The target is a type II toxin-antitoxin system YafQ family toxin from Lacticaseibacillus.

Target sequence: MSLLKLKYTHSAKKQLKKINLSSEDKDCLEKCLDSLCVGKELPKRYHDHSLSGNWINHREFHLRPNLLVIYSIDGEELILTVVAVGRHHNLLGI

Starting minibinder sequence: LMKLIEKIMNKFVDFLADIYLDMDELVERGELDPDKIGMSPGDIALFKLAPAFKALKELAGGDEEFKKNLKKLADRLFDDFDKLVEKKQKERQ

Modelled complex:
């Protein structure tokens, strides 16, 4: 039973289609999001951390060193929203 | 000139991959906490690569062919970073 309902922004859905994750990465993404939705911390290898600046009140974790997932949690509505998926270059402005 | 830049940037990316792995090990040992510093090993490594290419692009001036070749190199190195890390991780084991 999950604590949080999982949602994706339109932008995140488009990014996921474009990236076309491997089977392994899709499985890891699903397991990570399921863990977050039940209130569990991710294993340290995912480097989950809070963001600041333009991404204040968001967090990110890393499926691979240069493959990141940006999300936010609405503690009142109990919703975890995946906001962006991609590489540093594509998400953080190069 | 472009061949020299490619050689230098490949060495730089190789160095950043080693630094990533060193930092990743510190995270696993609890000696580095991404949440406390607001950045991951991946953030730190990749944020160094982007300014290097920006500086090279500025040095190119108005040479559009050179800038195009720099962009191709940057895209390749950013795309290949995860594979390079995986290769180096296996070599350390």
């Amino acid at each position: 039973m999950s604590l949080l309902k999982l949602k994706y922004t339109h932008s995140a859905k488009k990014q996921l289609k474009k990236i076309n994750l491997s089977s392994e990465d899709k499985d890891c993404l699903e397991k990570c999001l399921d863990s977050l939705c039940v209130g569990k911390e991710l294993p340290k290898r995912y480097h989950d951390h809070s963001l600041s600046g333009n991404w204040i009140n968001h967090r990110e974790f890393h499926l691979r060193p240069n493959l990141l997932v940006i999300y936010s949690i609405d503690g009142e509505e109990l919703i975890l929203t995946v906001v962006a998926v991609g590489r540093h270059h594509n998400l953080l402005g190069i | 000139l472009m061949k020299l830049i490619e050689k230098i940037m490949n060495k730089f990316v190789d160095f950043l991959a080693d630094i990533y792995l060193d930092m990743d090990e510190l995270v696993e040992r609890g000696e580095l906490d991404p949440d406390k510093i607001g950045m991951s090993p991946g953030d730190i490594a990749l944020f160094k690569l982007a300014p290097a290419f920006k500086a090279l692009k500025e040095l190119a001036g108005g040479d559009e062919e050179f800038k195009k070749n720099l962009k191709k190199l940057a895209d390749r190195l950013f795309d290949d970073f995860d594979k390079l890390v995986e290769k180096k991780q296996k070599e350390r084991q």

Every structure and outcome here is a computed prediction, not a laboratory measurement.

## Mutant 1

Changing Asp24 to Tyr and Val27 to Thr, both in binder helix 1, is expected to hurt. Tyr24 still rests against target His47 but lacks aspartate's hydrogen bond to it, while Thr27 forms its own bond to that histidine and leaves target Lys44. Binder Tyr20, Glu28 and Phe47 also lose contacts, which the new bond may not offset. The starting design remains the best design so far.

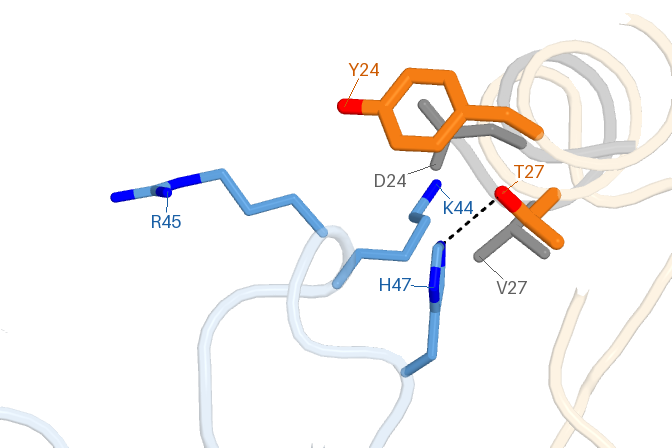
Asp24 to Tyr and Val27 to Thr, with old side chains gray, new ones orange, and target Lys44, Arg45 and His47 blue. Throughout, dashed lines are the polar contacts of just the one model drawn; only those that persist from model to model count as bonds in the text.

## Mutant 2

With Val27 to Ile in helix 1 and Phe81 to Glu in helix 3, the binder's predicted affinity is far lower. Val27 originally touches target Lys44 and His47, and Phe81 lies against target Pro65. The mutant cannot be placed reliably. A charge may be a poor substitute for an aromatic ring beside proline, though neither substitution is tested alone.

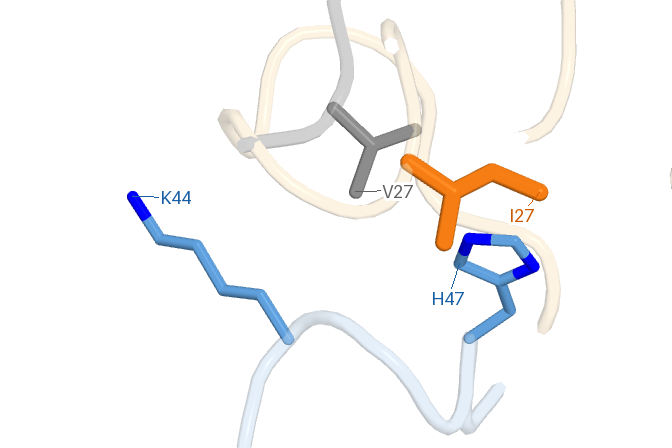
Val27 to Ile, overlaid on the earlier design's pose, with target Lys44 and His47.

## Mutant 3

Asp43 to Trp, in binder helix 2, is predicted to be very harmful. Aspartate hydrogen-bonds to target His49 and His88, despite the nearby negative charge of target Glu60. No dependable binding arrangement emerges for the mutant. Tryptophan removes the like charge, but is probably too bulky for this polar site.

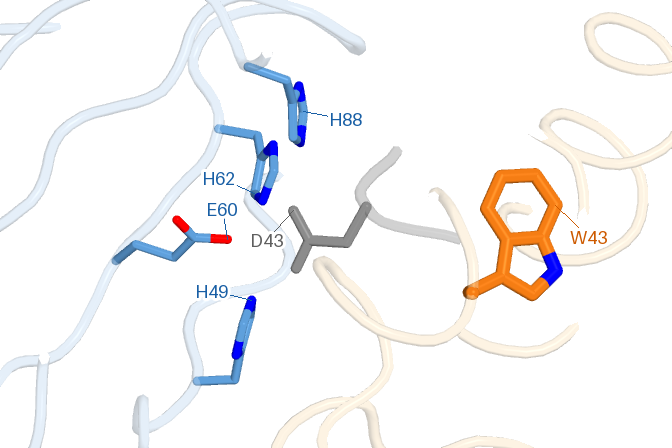
Asp43 to Trp, overlaid on the earlier design's pose, with target His49, Glu60, His62 and His88.

## Mutant 4

Asp24 to Arg in binder helix 1 and Phe78 to Leu in helix 3 leave predicted affinity about the same, and are not kept. Arg24 touches target His47 without the former hydrogen bond. Leu78 retains the backbone bond to target Asn66 and the contact with His89, but no longer reaches Ile94. Neither the acid nor the aromatic ring appears essential.

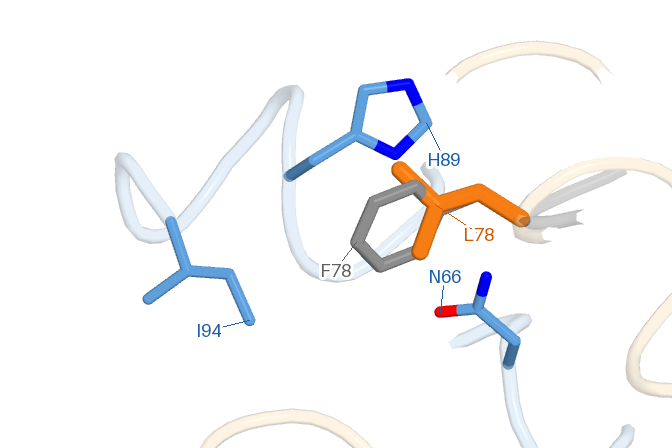
Phe78 to Leu, with target Asn66, His89 and Ile94.

## Mutant 5

A binder carrying Ser40 to Glu, in the loop after helix 1, and Asp82 to Glu, in helix 3, is predicted to bind far more weakly. Ser40 originally hydrogen-bonds to target His62, and Asp82 to the backbone of target Asn66. The mutant's placement is too uncertain to assign contacts. Either longer side chain could disrupt a close polar fit.

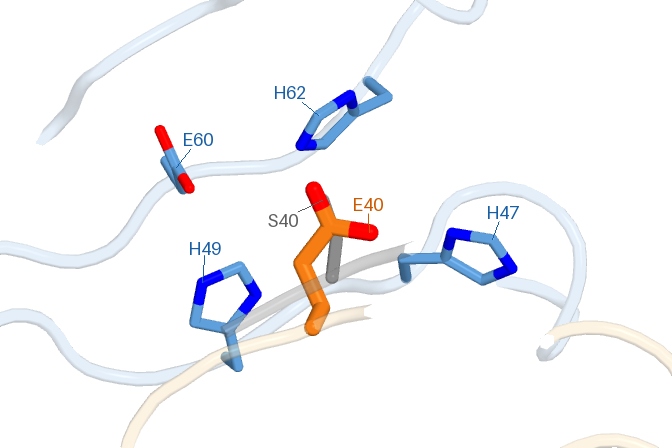
Ser40 to Glu, with target His47, His49, Glu60 and His62.

## Mutant 6

Asp35 to Glu, in the binder's loop, is predicted to be harmless but no help, so it is not adopted. Both acids touch target His49, hydrogen-bond to the side chain and backbone of target Ser50, and form a salt bridge with target Arg59. The loop seems able to accommodate the extra methylene group.

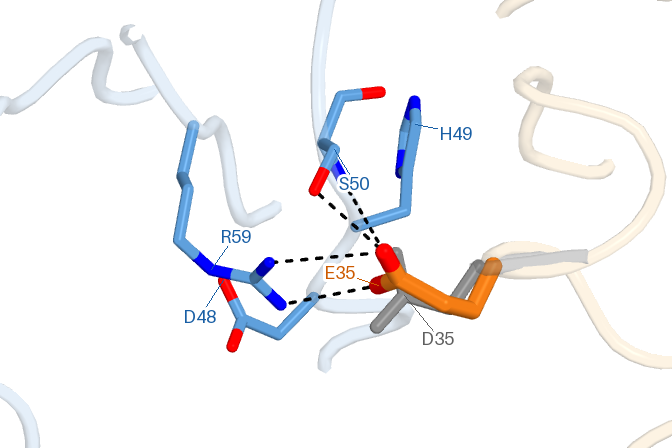
Asp35 to Glu, with target Asp48, His49, Ser50 and Arg59.

## Mutant 7

Predicted affinity hardly moves with Glu28 to Gln in binder helix 1. A hydrogen bond to the backbone of target Arg45 gives way to simple contact with that residue, suggesting that neither the bond nor the charge contributes much. The binder keeps Glu28.

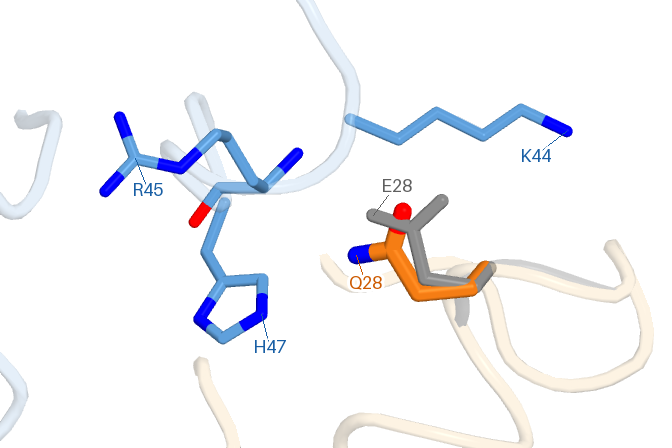
Glu28 to Gln, with target Lys44, Arg45 and His47.

## Mutant 8

Leu46 to Ile, in binder helix 2, is expected to make little difference and is set aside. Both side chains sit against target Asn66 and His88. They are equally large and similarly nonpolar, and the site seems indifferent to where they branch.

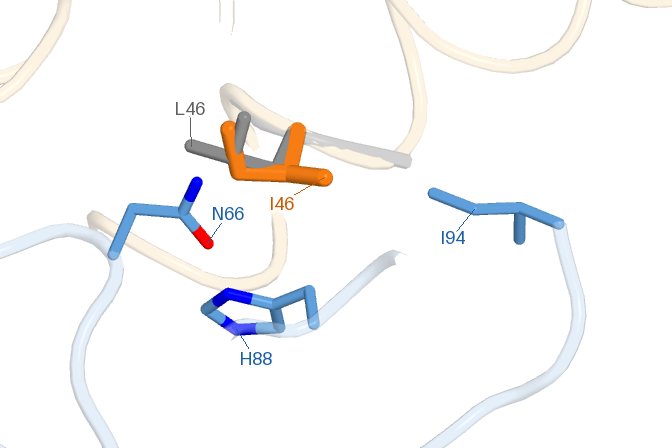
Leu46 to Ile, with target Asn66, His88 and Ile94.

## Mutant 9

Together, Pro34 to Ala in the binder's loop and Asp75 to Glu in helix 3 are expected to hurt badly. Proline touches target His47 and His49, whereas alanine reaches only His49. Asp75 only grazes target His89, and Glu75 has no consistent partner. Binder Phe47 also loses target Leu92. Proline's ring may both supply contact and stiffen the loop, but the paired change leaves the cause open.

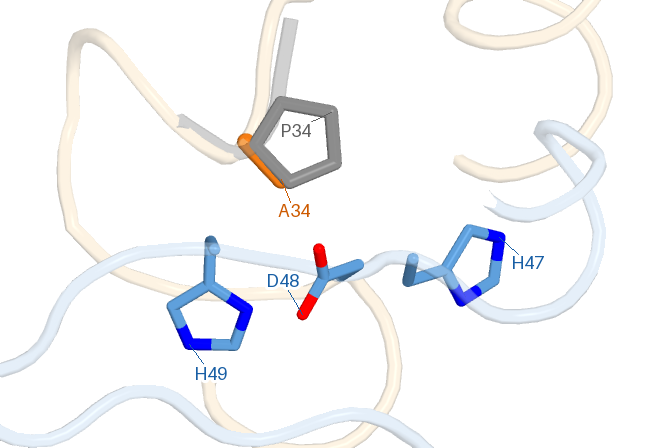
Pro34 to Ala, with target His47, Asp48 and His49.

## Mutant 10

Tyr20 to Asp in binder helix 1, paired with Phe78 to Trp in helix 3, lowers predicted affinity sharply. Tyr20 originally spans target His47 and Pro65, while Phe78 meets target His89 and Ile94. The mutant yields no trustworthy complex. Loss of tyrosine's broad surface, crowding by tryptophan, or both could be responsible.

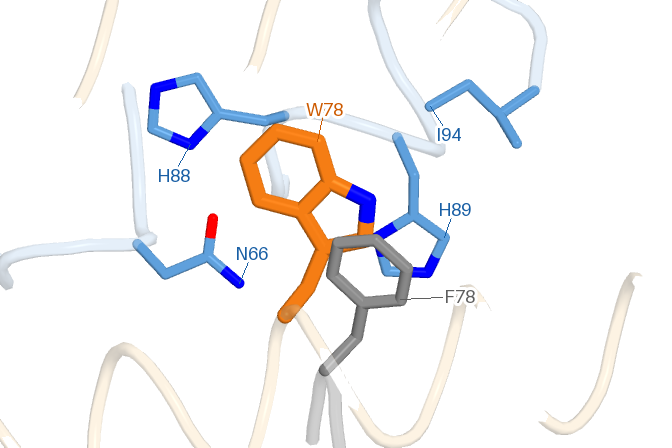
Phe78 to Trp, with target Asn66, His88, His89 and Ile94.

## Mutant 11

With Pro41 to Ala in helix 2 and Asp75 to Gly in helix 3, the binder is predicted to bind more weakly. Proline's packing against target His47 is replaced by a backbone hydrogen bond, and position 75 loses its faint contact with target His89. Binder Gly38 gains a backbone bond to target His49, but binder Tyr20 leaves target His47. The lost packing may outweigh the new bonds, or glycine may loosen helix 3.

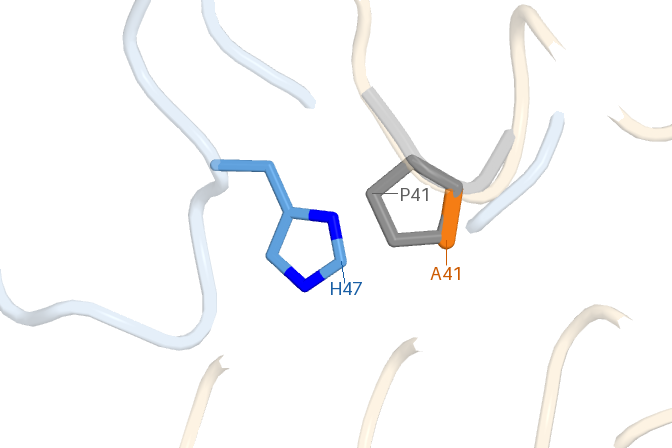
Pro41 to Ala, with target His47.

## Mutant 12

Pro34 to Ser in the binder's loop and Asp82 to Glu in helix 3 are predicted to be very harmful together. The original proline lies against target His47 and His49, and the aspartate against target Arg64, Pro65 and Asn66. The new contacts cannot be modelled with confidence. Both positions feature in earlier unfavorable pairs, so either a looser loop or a longer acid could explain this result.

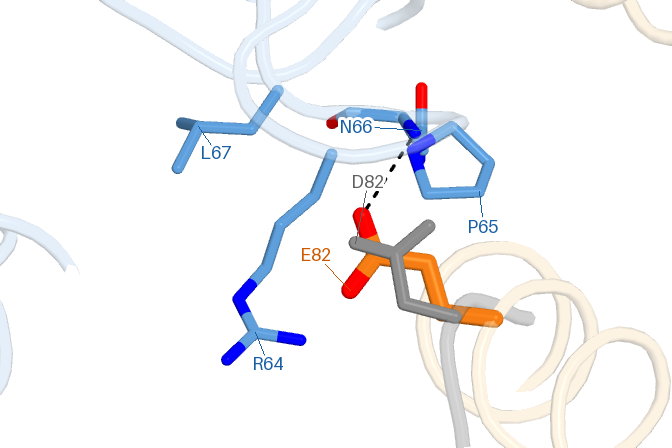
Asp82 to Glu, with target Arg64, Pro65, Asn66 and Leu67.

## Mutant 13

Predicted affinity is far lower after Asp43 to Glu in binder helix 2. Glutamate keeps the hydrogen bond to target His49 and stays near target Glu60, but now touches target His88 without bonding to it. Binder Phe47 loses target Leu92 as well. Taken with the tryptophan result, this suggests that the site has little room for anything larger than aspartate, even with the charge unchanged.

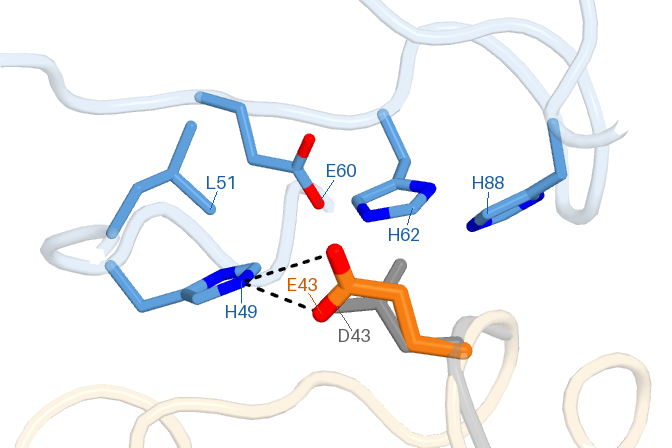
Asp43 to Glu, with target His49, Glu60, His62 and His88.

## Mutant 14

Combining Asp35 to Glu in the binder's loop with Phe78 to Asn in helix 3 is expected to help, and this mutant replaces the start as the best design so far. Glu35 preserves the interactions with target His49, Ser50 and Arg59. Asn78 keeps the backbone bond to target Asn66 and the contact with His89, while giving up Ile94.

Since Glu35 alone is neutral, the gain probably comes from Asn78 or from the combination. A small polar amide may suit the surface near target His89, but no new contact accounts for the improvement.

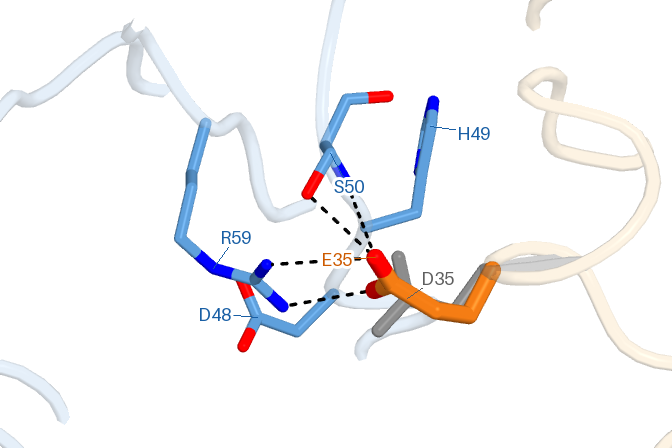
Asp35 to Glu, with target Asp48, His49, Ser50 and Arg59.

## Mutant 15

Adding Glu28 to Ile in binder helix 1 and Asp82 to Glu in helix 3 is expected to hurt greatly. Ile28 settles against target Lys44 and Arg45, which Glu28 only brushes in the best design so far. Glu82 retains aspartate's contacts and adds a salt bridge to target Arg64 and a hydrogen bond to the backbone of target Leu67.

These richer contacts do not explain the loss. All three mutants containing Glu82 fare much worse, which casts suspicion on it, although it is never tested alone.

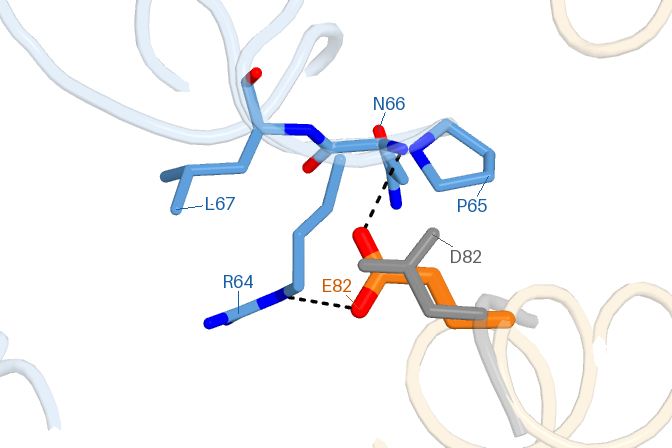
Asp82 to Glu, with target Arg64, Pro65, Asn66 and Leu67.

## Mutant 16

Pro51 to Ala, in binder helix 2, is predicted to be helpful and joins Glu35 and Asn78 in the best design so far. Neither proline nor alanine makes lasting contact with the target. Elsewhere, binder Asp43 gains a hydrogen bond to target His62 and loses its backbone bond to His88, binder Phe47 gains contact with target His88, and binder Asp82 leaves target Arg64. Proline cannot donate a helical backbone hydrogen bond, so alanine may allow a more regular helix that positions the contacting residues better.

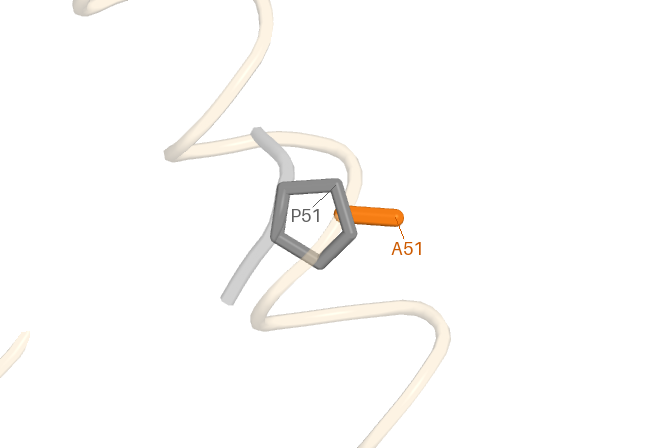
Pro51 to Ala, with no target residue near enough to draw.

## Mutant 17

Phe47 to His in binder helix 2 and Lys71 to Asp in helix 3 are predicted to be roughly neutral, and the pair is not carried forward. Phenylalanine lies against target His88 and Leu92, whereas the new histidine only skims His88. Binder Asp43 loses its hydrogen bond to target His88, and position 71 has no regular target partner in either form. The lost contacts seem dispensable, unless the two substitutions offset each other.

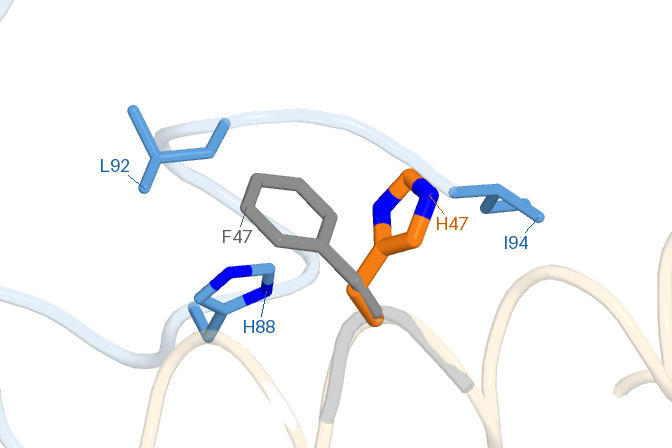
Binder Phe47 to His, with target His88, Leu92 and Ile94.

## Mutant 18

With Asp24 to Ser in helix 1 and Ser40 to Leu in the loop, the binder is predicted to bind much more weakly. Ser24 still hydrogen-bonds to target His47, but neither it nor binder Pro41 packs against that residue. Leu40 touches target His47 while losing both the contact and the hydrogen bond with target His62. As in mutant 5, enlarging Ser40 may spoil a tight polar site, though the accompanying substitution could contribute.

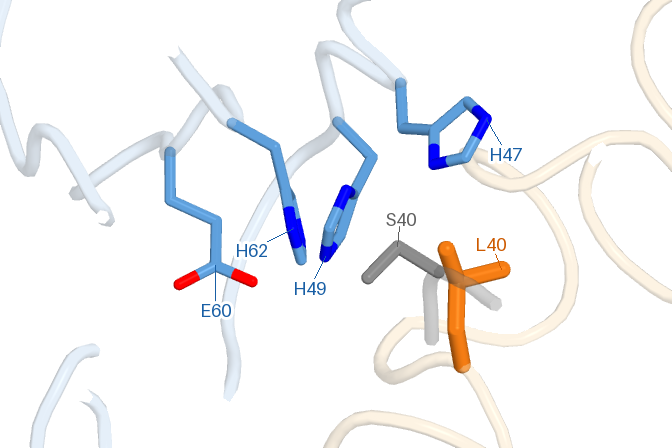
Ser40 to Leu, with target His47, His49, Glu60 and His62.

## Mutant 19

With Phe47 to His and Ala50 to Gly, both in helix 2, the binder is predicted to bind more tightly, and both substitutions are kept. Binder residue 47 trades target His88 and Leu92 for Ile94, while residue 50 almost loses its contact with that isoleucine. Binder Asp43 again loses its hydrogen bond to target His88. Histidine brings no gain alongside Asp71 in mutant 17, so removing alanine's methyl group may give it room to reach target Ile94. Gly50 could also help independently.

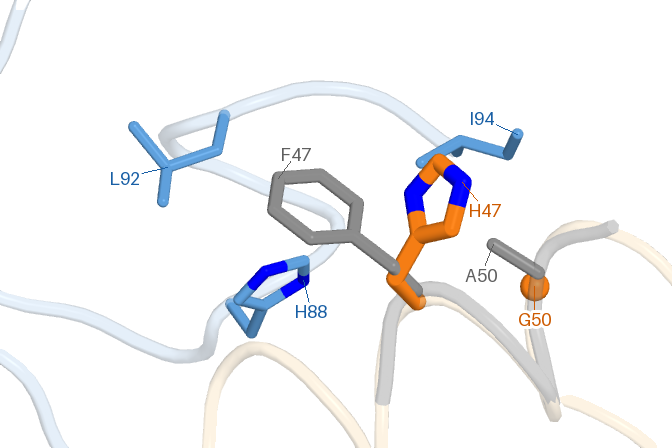
Binder Phe47 to His and Ala50 to Gly, with target His88, Leu92 and Ile94.

## The final design and what the predictions favor

Mutant 19 is the best design overall, with a confidently modelled interface and far higher predicted affinity than the start. It carries Asp35 to Glu, Phe47 to His, Ala50 to Gly, Pro51 to Ala and Phe78 to Asn.

Final sequence: LMKLIEKIMNKFVDFLADIYLDMDELVERGELDPEKIGMSPGDIALHKLGAAFKALKELAGGDEEFKKNLKKLADRLNDDFDKLVEKKQKERQ

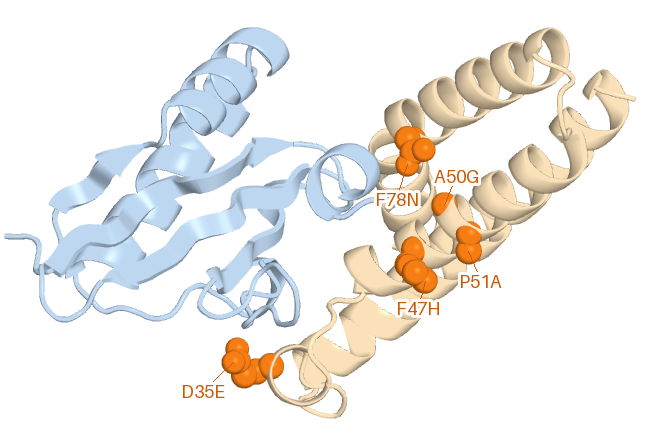
The final complex, with the target pale blue, the binder pale orange and side chains that differ from the start as orange spheres.

The predictions favor a binder that fits closely around the target's histidines. Binder Tyr20, Asp24, Val27, Pro34, Ser40 and Pro41 surround target His47, and paired substitutions suggest keeping the rings at 20, 34 and 41. Short polar side chains suit target His49 and His62, most clearly binder Asp43 and probably Ser40. Either acid at binder position 35 serves target Ser50 and Arg59.

Around target Pro65 and Asn66, the favored designs retain binder Phe81, Asp82 and Val85, and position 46 accepts leucine or isoleucine. Binder Asp79, never varied, pairs with target Arg87. Near target His89 and Ile94, the predictions favor binder Asn78 and the combination of His47 and Gly50, supported by alanine instead of proline at 51.

The changes to avoid are enlarging binder Asp43 and, on less direct evidence, enlarging Ser40 or Asp82, replacing the prolines at 34 and 41, or putting acids in place of Tyr20 and Phe81.